# Substitutions in an antibody Fv against an AsnC/Lrp protein

The target is a bacterial transcription regulator AsnC/Lrp ligand binding domain-containing protein.

Target sequence: MTKGYLLIKLVPGLEGEALSQIRATQGVVDVTLVFGQWDAIAVAEAKTLFELTKIVVGEIRGVQGVQDTTTLLEAEL

Starting Fv, with the heavy and light chains each numbered sequentially: VH: QVQLQESGPGLVKPSQTLSLTCSFSGFSSSTSLSVLGWIRQPSGKGLEWLAHIFFNDEKYYNPSLKSRLTISKDTSKNQVSLKITSVTAADTAVYFCAHISLSISEGSYWGQGTLVTVSS VL: DIQMTQSTSSLSASVGDRVTITCRASQSIRKALNWYQQKPGKAVKLLIYYASFLQSGVPSRFSGSGSGTDYTLTISSLQQEDFATYFCQQLWDQPWTFGQGTKLEIK

Computed backbone of the complex, before any changes:
């Protein structure tokens, strides 16, 4: 399994609806609101990086209220 | 400053192996959802995606050339390489390497390209 | 494979014109679409990613729109340096295929 941490910027006023949709997305295992430059962090899992790309590009980025995303991949020490 | 520069042989004879190297700089080693890839463009024609590699070594090869392609990277040298076996005149093209971001907040960049001619 | 079609291979326009270039996918690509500019002897330059996001350093006269199968690149006021060939590329499914290009020429 490949894990990605999505840093998400949300459109003000649409946070609740966007978070609900993000949480309901298959492959998303957690979503947390945060303070700072980013508004939320979502954790997504997939078997391959290509499949993780489809979650990010095909599902998360299409959610109404998602303004911007960047994906950090889990590092192994 | 993201930079990519292709290096290739210029001229290759039919049936030989074409070897290409791309030297890159300006990426963080933590570049997340992105690939290093190879694209080619025959003279006066369209662009064709050949192969790509993720930081974790997950690879993709275009099925039309799959059995002839090998992509690899050397992180210590900041290089990505492509080999194409059994070349023919149809493999004559300008070859580009690229760093393609799959993240909204990161940009994507291409090298200047290197011409490879397959000729006797 | 997903086929990308740019119905216009060549387009003539004048400096100052509003120009629209279209790209159609053979199936939905969920906005996973990039627009590129290519000039002879120069590196390919990304203009627009994820259908509508402007690459850093690209002038704001460039914009992208679309969803599903139909996408457009718009140049709101054409400049001399904008005469080039423009390609779309889908990044939804492998292989990541390109449109055949639209050459924008000076009228």
């Amino acid at each position: 399994m490949t894990k990605g941490y999505l840093l998400i910027k949300l459109v003000p006023g649409l946070e609740g609806e966007a978070l609900s949709q993000i949480r309901a997305t298959q492959g998303v295992v957690d979503v947390t609101l945060v303070f700072g430059q980013w508004d939320a962090i979502a954790v997504a899992e997939a078997k391959t990086l290509f499949e993780l790309t489809k979650i990010v590009v095909g599902e998360i980025r299409g959610v109404q209220g998602v303004q911007d995303t960047t994906t950090l991949l889990e590092a192994e020490l | 400053q993201v930079q990519l520069q292709e290096s290739g042989p210029g001229l290759v004879k039919p049936s030989q192996t074409l070897s290409l190297t791309c030297s890159f700089s300006g990426f963080s080693s933590s570049t997340s959802l992105s690939v290093l890839g190879w694209i080619r463009q025959p003279s006066g024609k369209g662009l064709e995606w050949l192969a790509h590699i993720f930081f974790n070594d997950e690879k993709y090869y275009n099925p039309s050339l799959k059995s002839r392609l090998t992509i690899s990277k050397d992180t210590s040298k900041n290089q990505v390489s492509l080999k194409i076996t059994s070349v023919t005149a149809a493999d004559t093209a300008v070859y580009f390497c690229a760093h393609i971001s799959l993240s909204i907040s990161e940009g994507s960049y291409w090298g200047q390209g290197t011409l490879v001619t397959v000729s006797s | 494979d997903i086929q990308m079609t740019q119905s216009t291979s060549s387009l003539s326009a004048s400096v100052g014109d509003r120009v629209t270039i279209t790209c159609r996918a053979s199936q939905s690509i969920r906005k996973a679409l990039n627009w590129y500019q290519q000039k002879p002897g120069k590196a390919v330059k990304l203009l627009i990613y994820y259908a509508s996001f402007l690459q850093s350093g690209v002038p704001s006269r460039f914009s992208g729109s679309g969803s599903g199968t139909d996408y457009t690149l718009t140049i709101s006021s054409l400049q001399q340096e904008d005469f080039a060939t423009y390609f779309c590329q889908q990044l939804w499914d492998q292989p990541w295929t390109f449109g055949q290009g639209t050459k924008l020429e000076i009228k």

All structures and outcomes described here are computed predictions about the binding interface, not measurements.

## 1. Heavy N56->W

After heavy N56->W, the binder is predicted to show a large loss in affinity relative to the parent sequence, meaning the best design so far. The asparagine, in CDR-H2, rests against target L49, whereas the tryptophan variant cannot be placed on the target with confidence. A bulky ring may be a poor substitute for a small polar amide here, so asparagine stays.

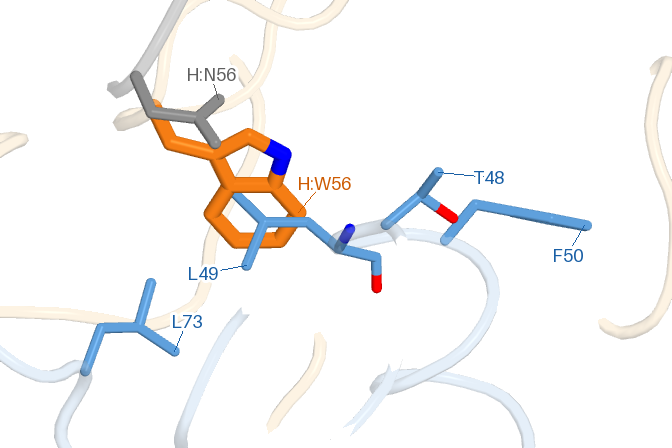
Heavy N56->W laid onto the parent's pose near target T48, L49, F50 and L73, with the old side chain gray, the new one orange and target residues blue. Only one of the repeated predictions is pictured each time, with dashes for its possible hydrogen bonds; the text goes by what most predictions agree on, which may be fewer bonds.

## 2. Heavy S32->Y

On this prediction, heavy S32->Y would leave binding about the same. The CDR-H1 serine only grazes target T70, T71 and L73, while tyrosine reaches far enough to lie against L73. An added contact need not bring a net benefit, and the parent sequence keeps serine.

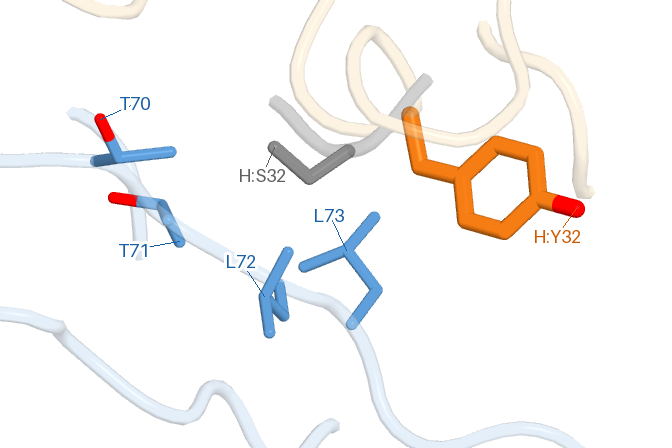
Heavy S32->Y beside target T70, T71, L72 and L73.

## 3. Heavy L33->G

The heavy L33->G variant is expected to associate less readily than the parent sequence. This CDR-H1 leucine nestles against target T53, V56 and T71; with glycine, no reliable bound arrangement emerges. Removing the side chain probably takes away nonpolar packing that helps seat the loop. Leucine is retained.

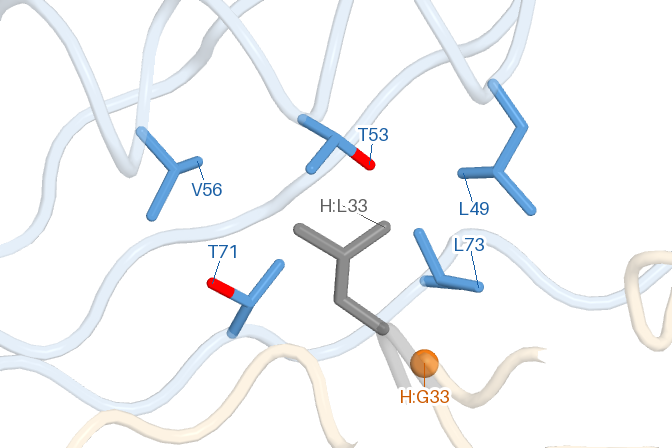
Heavy L33->G among target L49, T53, V56, T71 and L73.

## 4. Heavy S32->Q

The sequence containing heavy S32->Q is modelled to bind about as tightly as the parent sequence. Like serine, glutamine only skims target T71 and L73. Elsewhere, heavy I104 loses its packing against target R61 and heavy S105 its hydrogen bond to target T70, at no evident cost. Heavy position 32 seems tolerant, and serine stays.

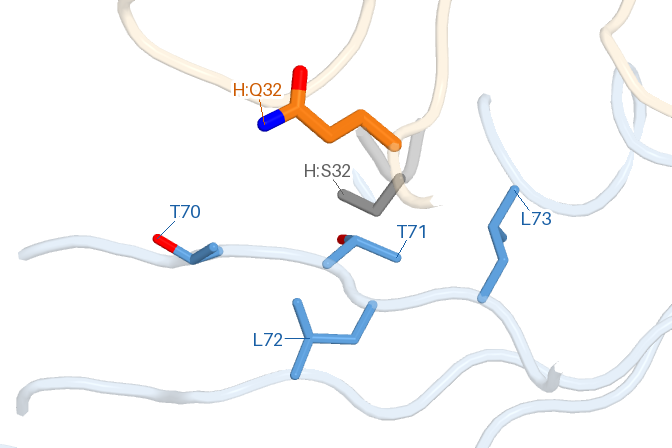
Heavy S32->Q alongside target T70 through L73.

## 5. Heavy S103->D

In the presence of heavy S103->D, predicted binding is enhanced. The CDR-H3 serine makes only glancing contact with target R61 and T69 through T71. Aspartate packs against target T70 and hydrogen bonds both to that residue and to the backbone of target T71. Its carboxylate reaches farther than a serine hydroxyl and offers two acceptor oxygens, which plausibly suits this threonine-rich strand. The variant becomes the parent sequence.

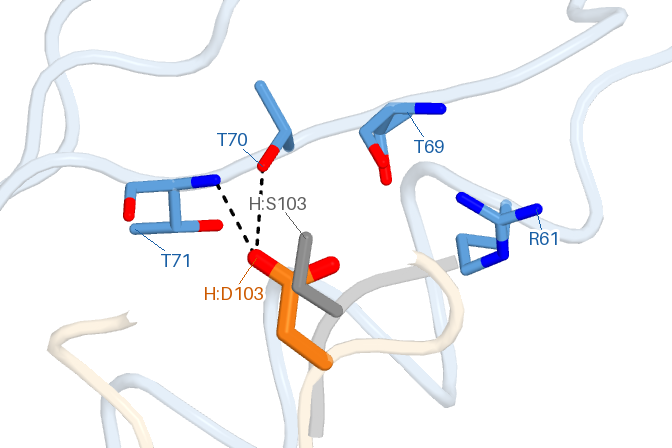
Heavy S103->D with target R61, T69, T70 and T71.

## 6. Heavy I104->G

The computed verdict on heavy I104->G is a gain in affinity. The CDR-H3 isoleucine leans on target R61, which glycine hardly reaches. Heavy D103 and S105 also lose their hydrogen bonds to target T70, and heavy D103 stops packing there. These losses do not explain the improvement, although glycine may let the loop adopt a less strained shape. The substitution joins heavy D103 in the parent sequence.

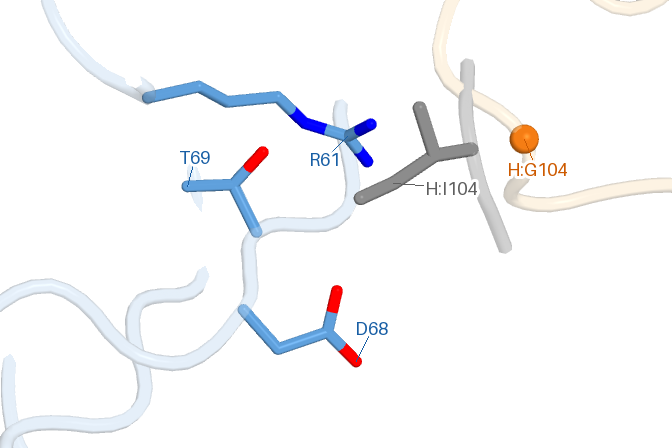
Heavy I104->G near target R61, D68 and T69.

## 7. Heavy L33->I

After heavy L33->I, the binder is expected to lose affinity relative to the parent sequence. Isoleucine keeps contact with target T53 and T71 but trades V56 for L52, while heavy F54 gains contact with target F50. Together with the glycine result, this suggests that the site needs leucine's shape as well as its hydrophobicity, since isoleucine branches closer to the backbone. Leucine stays.

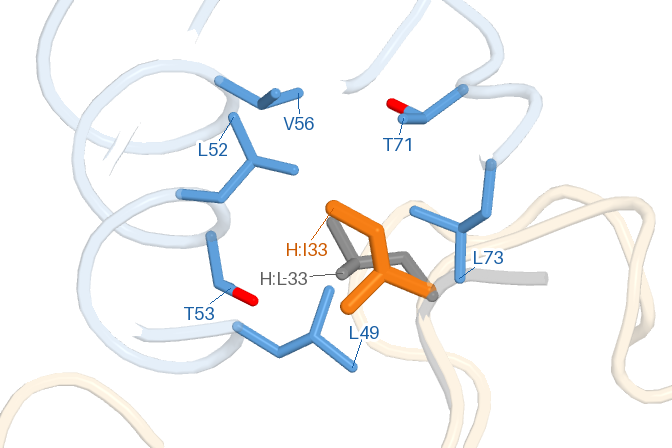
Heavy L33->I among target L52, T53, V56 and T71.

## 8. Heavy E58->Q

On this prediction, heavy E58->Q would make binding much weaker. The CDR-H2 glutamate sits against target T48 and L49 and hydrogen bonds to the backbone of L49 and F50. Glutamine preserves all of this except the bond to target F50. These target residues lie at the start of a helix, where exposed backbone NH groups favor a negative charge, so a neutral amide probably caps the helix less well. Glutamate is kept.

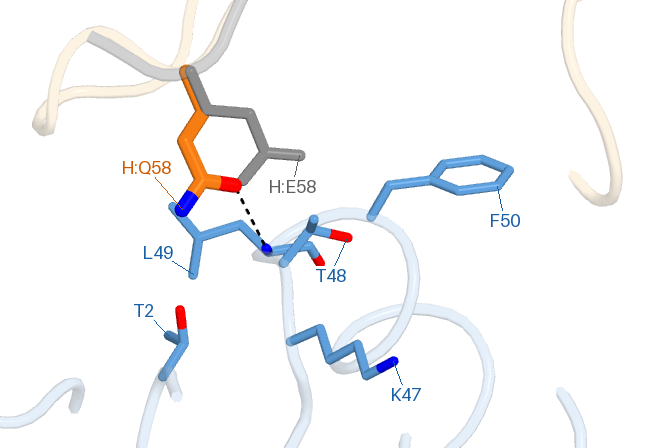
Heavy E58->Q beside target K47, T48, L49 and F50.

## 9. Heavy E58->H

The heavy E58->H variant is predicted to associate far less readily than the parent sequence. Histidine still touches target L49, but gives up T48 and the backbone hydrogen bonds. Heavy N56 also loses contact with target L49, and light W92 with target G58. This strengthens the inference that the carboxylate matters, and glutamate remains.

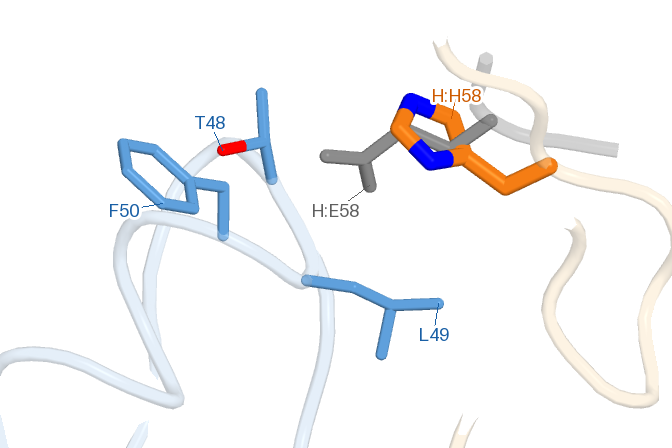
Heavy E58->H with target T48, L49 and F50.

## 10. Heavy F54->I

The sequence containing heavy F54->I is modelled to bind more loosely. Either side chain at this CDR-H2 position meets target L49, but the neighbors change. Heavy L33 gains contact with target L49 while heavy N56 loses it, and heavy E58 loses both target T48 and its bond to the F50 backbone. The aromatic ring may help hold those neighbors in place, and phenylalanine stays.

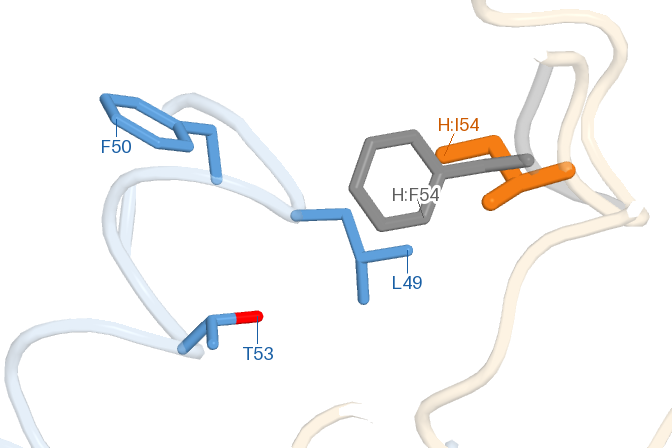
Heavy F54->I near target L49, F50 and T53.

## 11. Heavy F54->W

With heavy F54->W, predicted binding appears essentially unaffected. Tryptophan keeps the contact with target L49 and extends to F50, and light R30 gains a hydrogen bond to the backbone of target G58. Set beside the isoleucine variant, this suggests that an aromatic ring is useful but a larger one adds little. The parent sequence is unchanged.

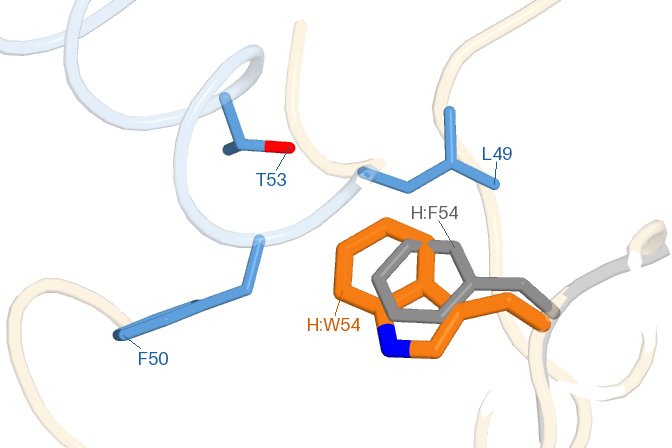
Heavy F54->W beside target L49, F50 and T53.

## 12. Heavy D103->S

For heavy D103->S, which restores the starting residue, the prediction is a loss in affinity. Aspartate in the parent sequence hydrogen bonds to both the backbone and the side chain of target T71. Serine loses those bonds, although its own backbone still bonds to target R61 and adds T69, and heavy F54 picks up target F50. Aspartate thus seems useful with glycine next door too, and it is retained.

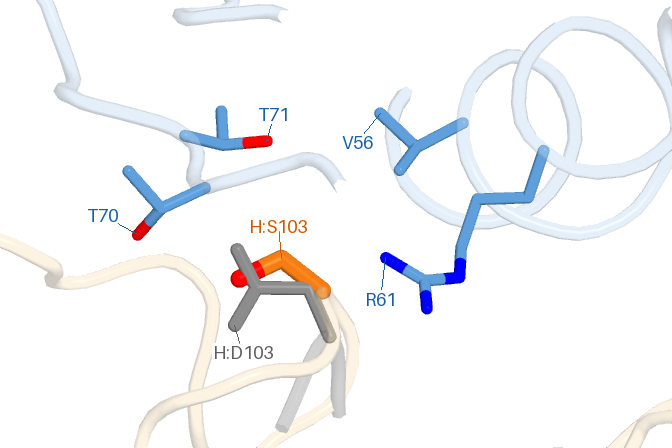
Heavy D103->S with target V56, R61, T70 and T71.

## 13. Light A32->W

After light A32->W, the binder is predicted to have lower affinity than the parent sequence. The CDR-L1 alanine just brushes target V57, whereas tryptophan spreads across F50, T53, K54 and V57, and heavy F54 also reaches target F50. However, heavy D103 loses its hydrogen bonds to target T71, and heavy S105 its packing against target T70. The added bulk may disturb the seating of CDR-H3, costing more than it supplies. Alanine stays.

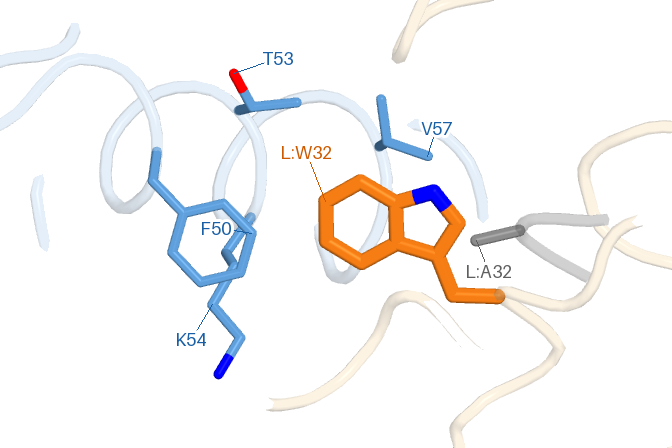
Light A32->W among target F50, T53, K54 and V57.

## 14. Heavy N56->I

On this prediction, heavy N56->I would weaken binding. Isoleucine contacts target L49 as asparagine does, but heavy D103 loses a hydrogen bond to target T71 and heavy S105 no longer rests on target T70. As with tryptophan, a more hydrophobic residue seems ill suited to this part of CDR-H2, and it is not adopted.

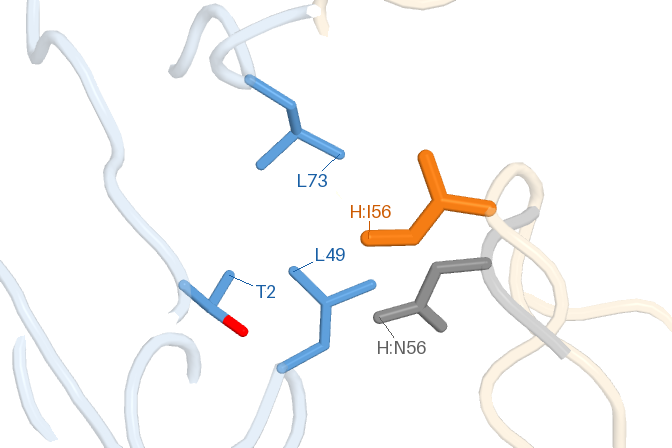
Heavy N56->I near target T2, L49 and L73.

## 15. Heavy N56->V

The heavy N56->V variant is expected to associate less readily than the parent sequence. Valine maintains the packing against target L49, so the contacts do not account for the decline. Since tryptophan, isoleucine and valine all fare worse, size alone is an unlikely cause; asparagine's polarity or its ease in forming turns may matter. It stays in place.

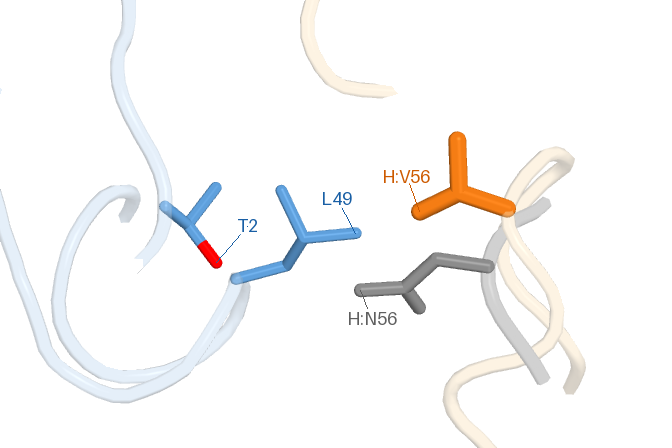
Heavy N56->V beside target T2 and L49.

## 16. Light W96->F

The sequence containing light W96->F is modelled to bind more tightly. Both rings at this CDR-L3 position lie against target F50. With phenylalanine, heavy L33 gains packing against target L49, heavy F54 reaches target F50, and the heavy G104 backbone hydrogen bonds to target R61. Meanwhile, light R30 loses its salt bridge with target E59, and light Y50 its contact with target V57. The smaller ring may let the heavy chain settle more snugly. This variant becomes the parent sequence.

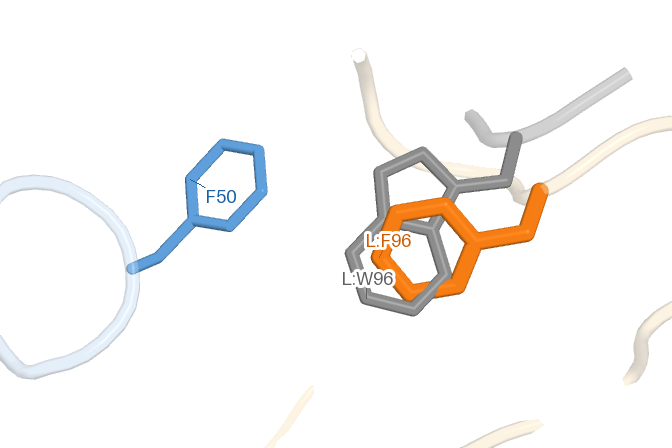
Light W96->F next to target F50.

## 17. Heavy T31->S

In the presence of heavy T31->S, computed binding appears about the same. The CDR-H1 threonine lies at the fringe of target T70 through L72, and serine is similarly marginal to T71 and L72. Heavy F55 gains packing against target L49 and L73, and heavy D103 against target T71, without a net benefit. The methyl group seems unimportant, and the parent sequence keeps threonine.

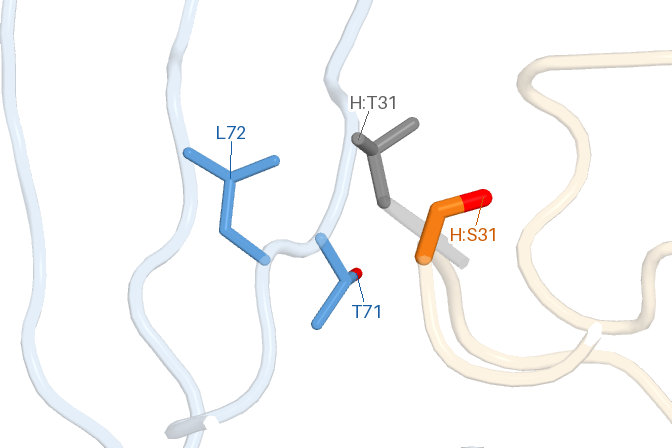
Heavy T31->S near target T71 and L72.

## 18. Light W92->Y

The predicted reading for light W92->Y is no real difference in affinity. The CDR-L3 tryptophan covers target K54, V57 and G58, and its backbone hydrogen bonds to K54. Tyrosine retains only the interactions with target K54, suggesting that the wider coverage is dispensable. The substitution is not carried forward.

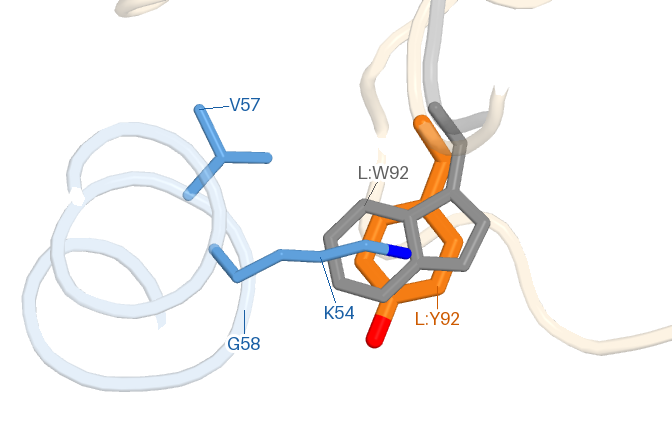
Light W92->Y with target K54, V57 and G58.

## The resulting design

The best design overall carries heavy S103->D + heavy I104->G + light W96->F. It is predicted to bind far better than the starting Fv, and its interface is modelled with confidence.

Final sequence: VH: QVQLQESGPGLVKPSQTLSLTCSFSGFSSSTSLSVLGWIRQPSGKGLEWLAHIFFNDEKYYNPSLKSRLTISKDTSKNQVSLKITSVTAADTAVYFCAHISLDGSEGSYWGQGTLVTVSS VL: DIQMTQSTSSLSASVGDRVTITCRASQSIRKALNWYQQKPGKAVKLLIYYASFLQSGVPSRFSGSGSGTDYTLTISSLQQEDFATYFCQQLWDQPFTFGQGTKLEIK

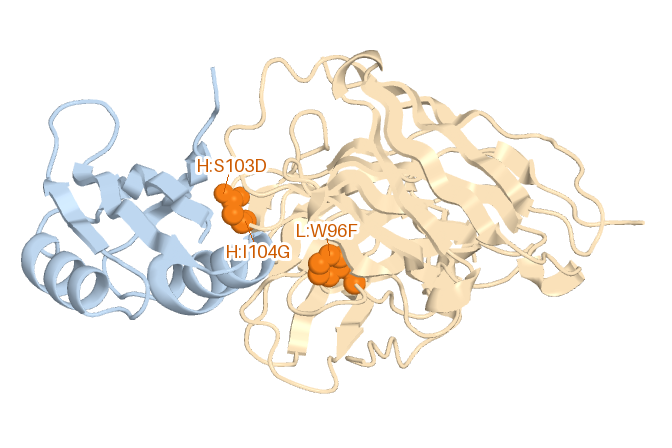
The whole final complex, with the target pale blue, the binder pale orange and the side chains that differ from the start as orange spheres.

## What this target wants from a binder

The predictions favor two carboxylates placed as hydrogen bond acceptors. Heavy E58 meets the backbone of target L49 and F50 at the start of a helix, and heavy D103 engages target T71 on a strand. Small, flexible glycine is preferred over isoleucine at heavy 104.

Around target L49, F50 and T53, the favored packing comes from leucine at heavy 33, an aromatic ring at heavy 54, polar asparagine at heavy 56 and phenylalanine at light 96. Against target K54, either tryptophan or tyrosine serves at light 92. Light D93 forms a salt bridge with the same lysine, though no variant tests its value. Heavy 31 and 32 tolerate the substitutions tried but gain nothing from them.

The predictions argue most strongly against removing the carboxylate at heavy 58 or placing tryptophan at heavy 56. They also disfavor isoleucine or valine at heavy 56, glycine or isoleucine at heavy 33, isoleucine at heavy 54, serine at heavy 103 and tryptophan at light 32. Across these variants, a well-fitted side chain and well-placed hydrogen bonds appear to do more for predicted affinity than added bulk.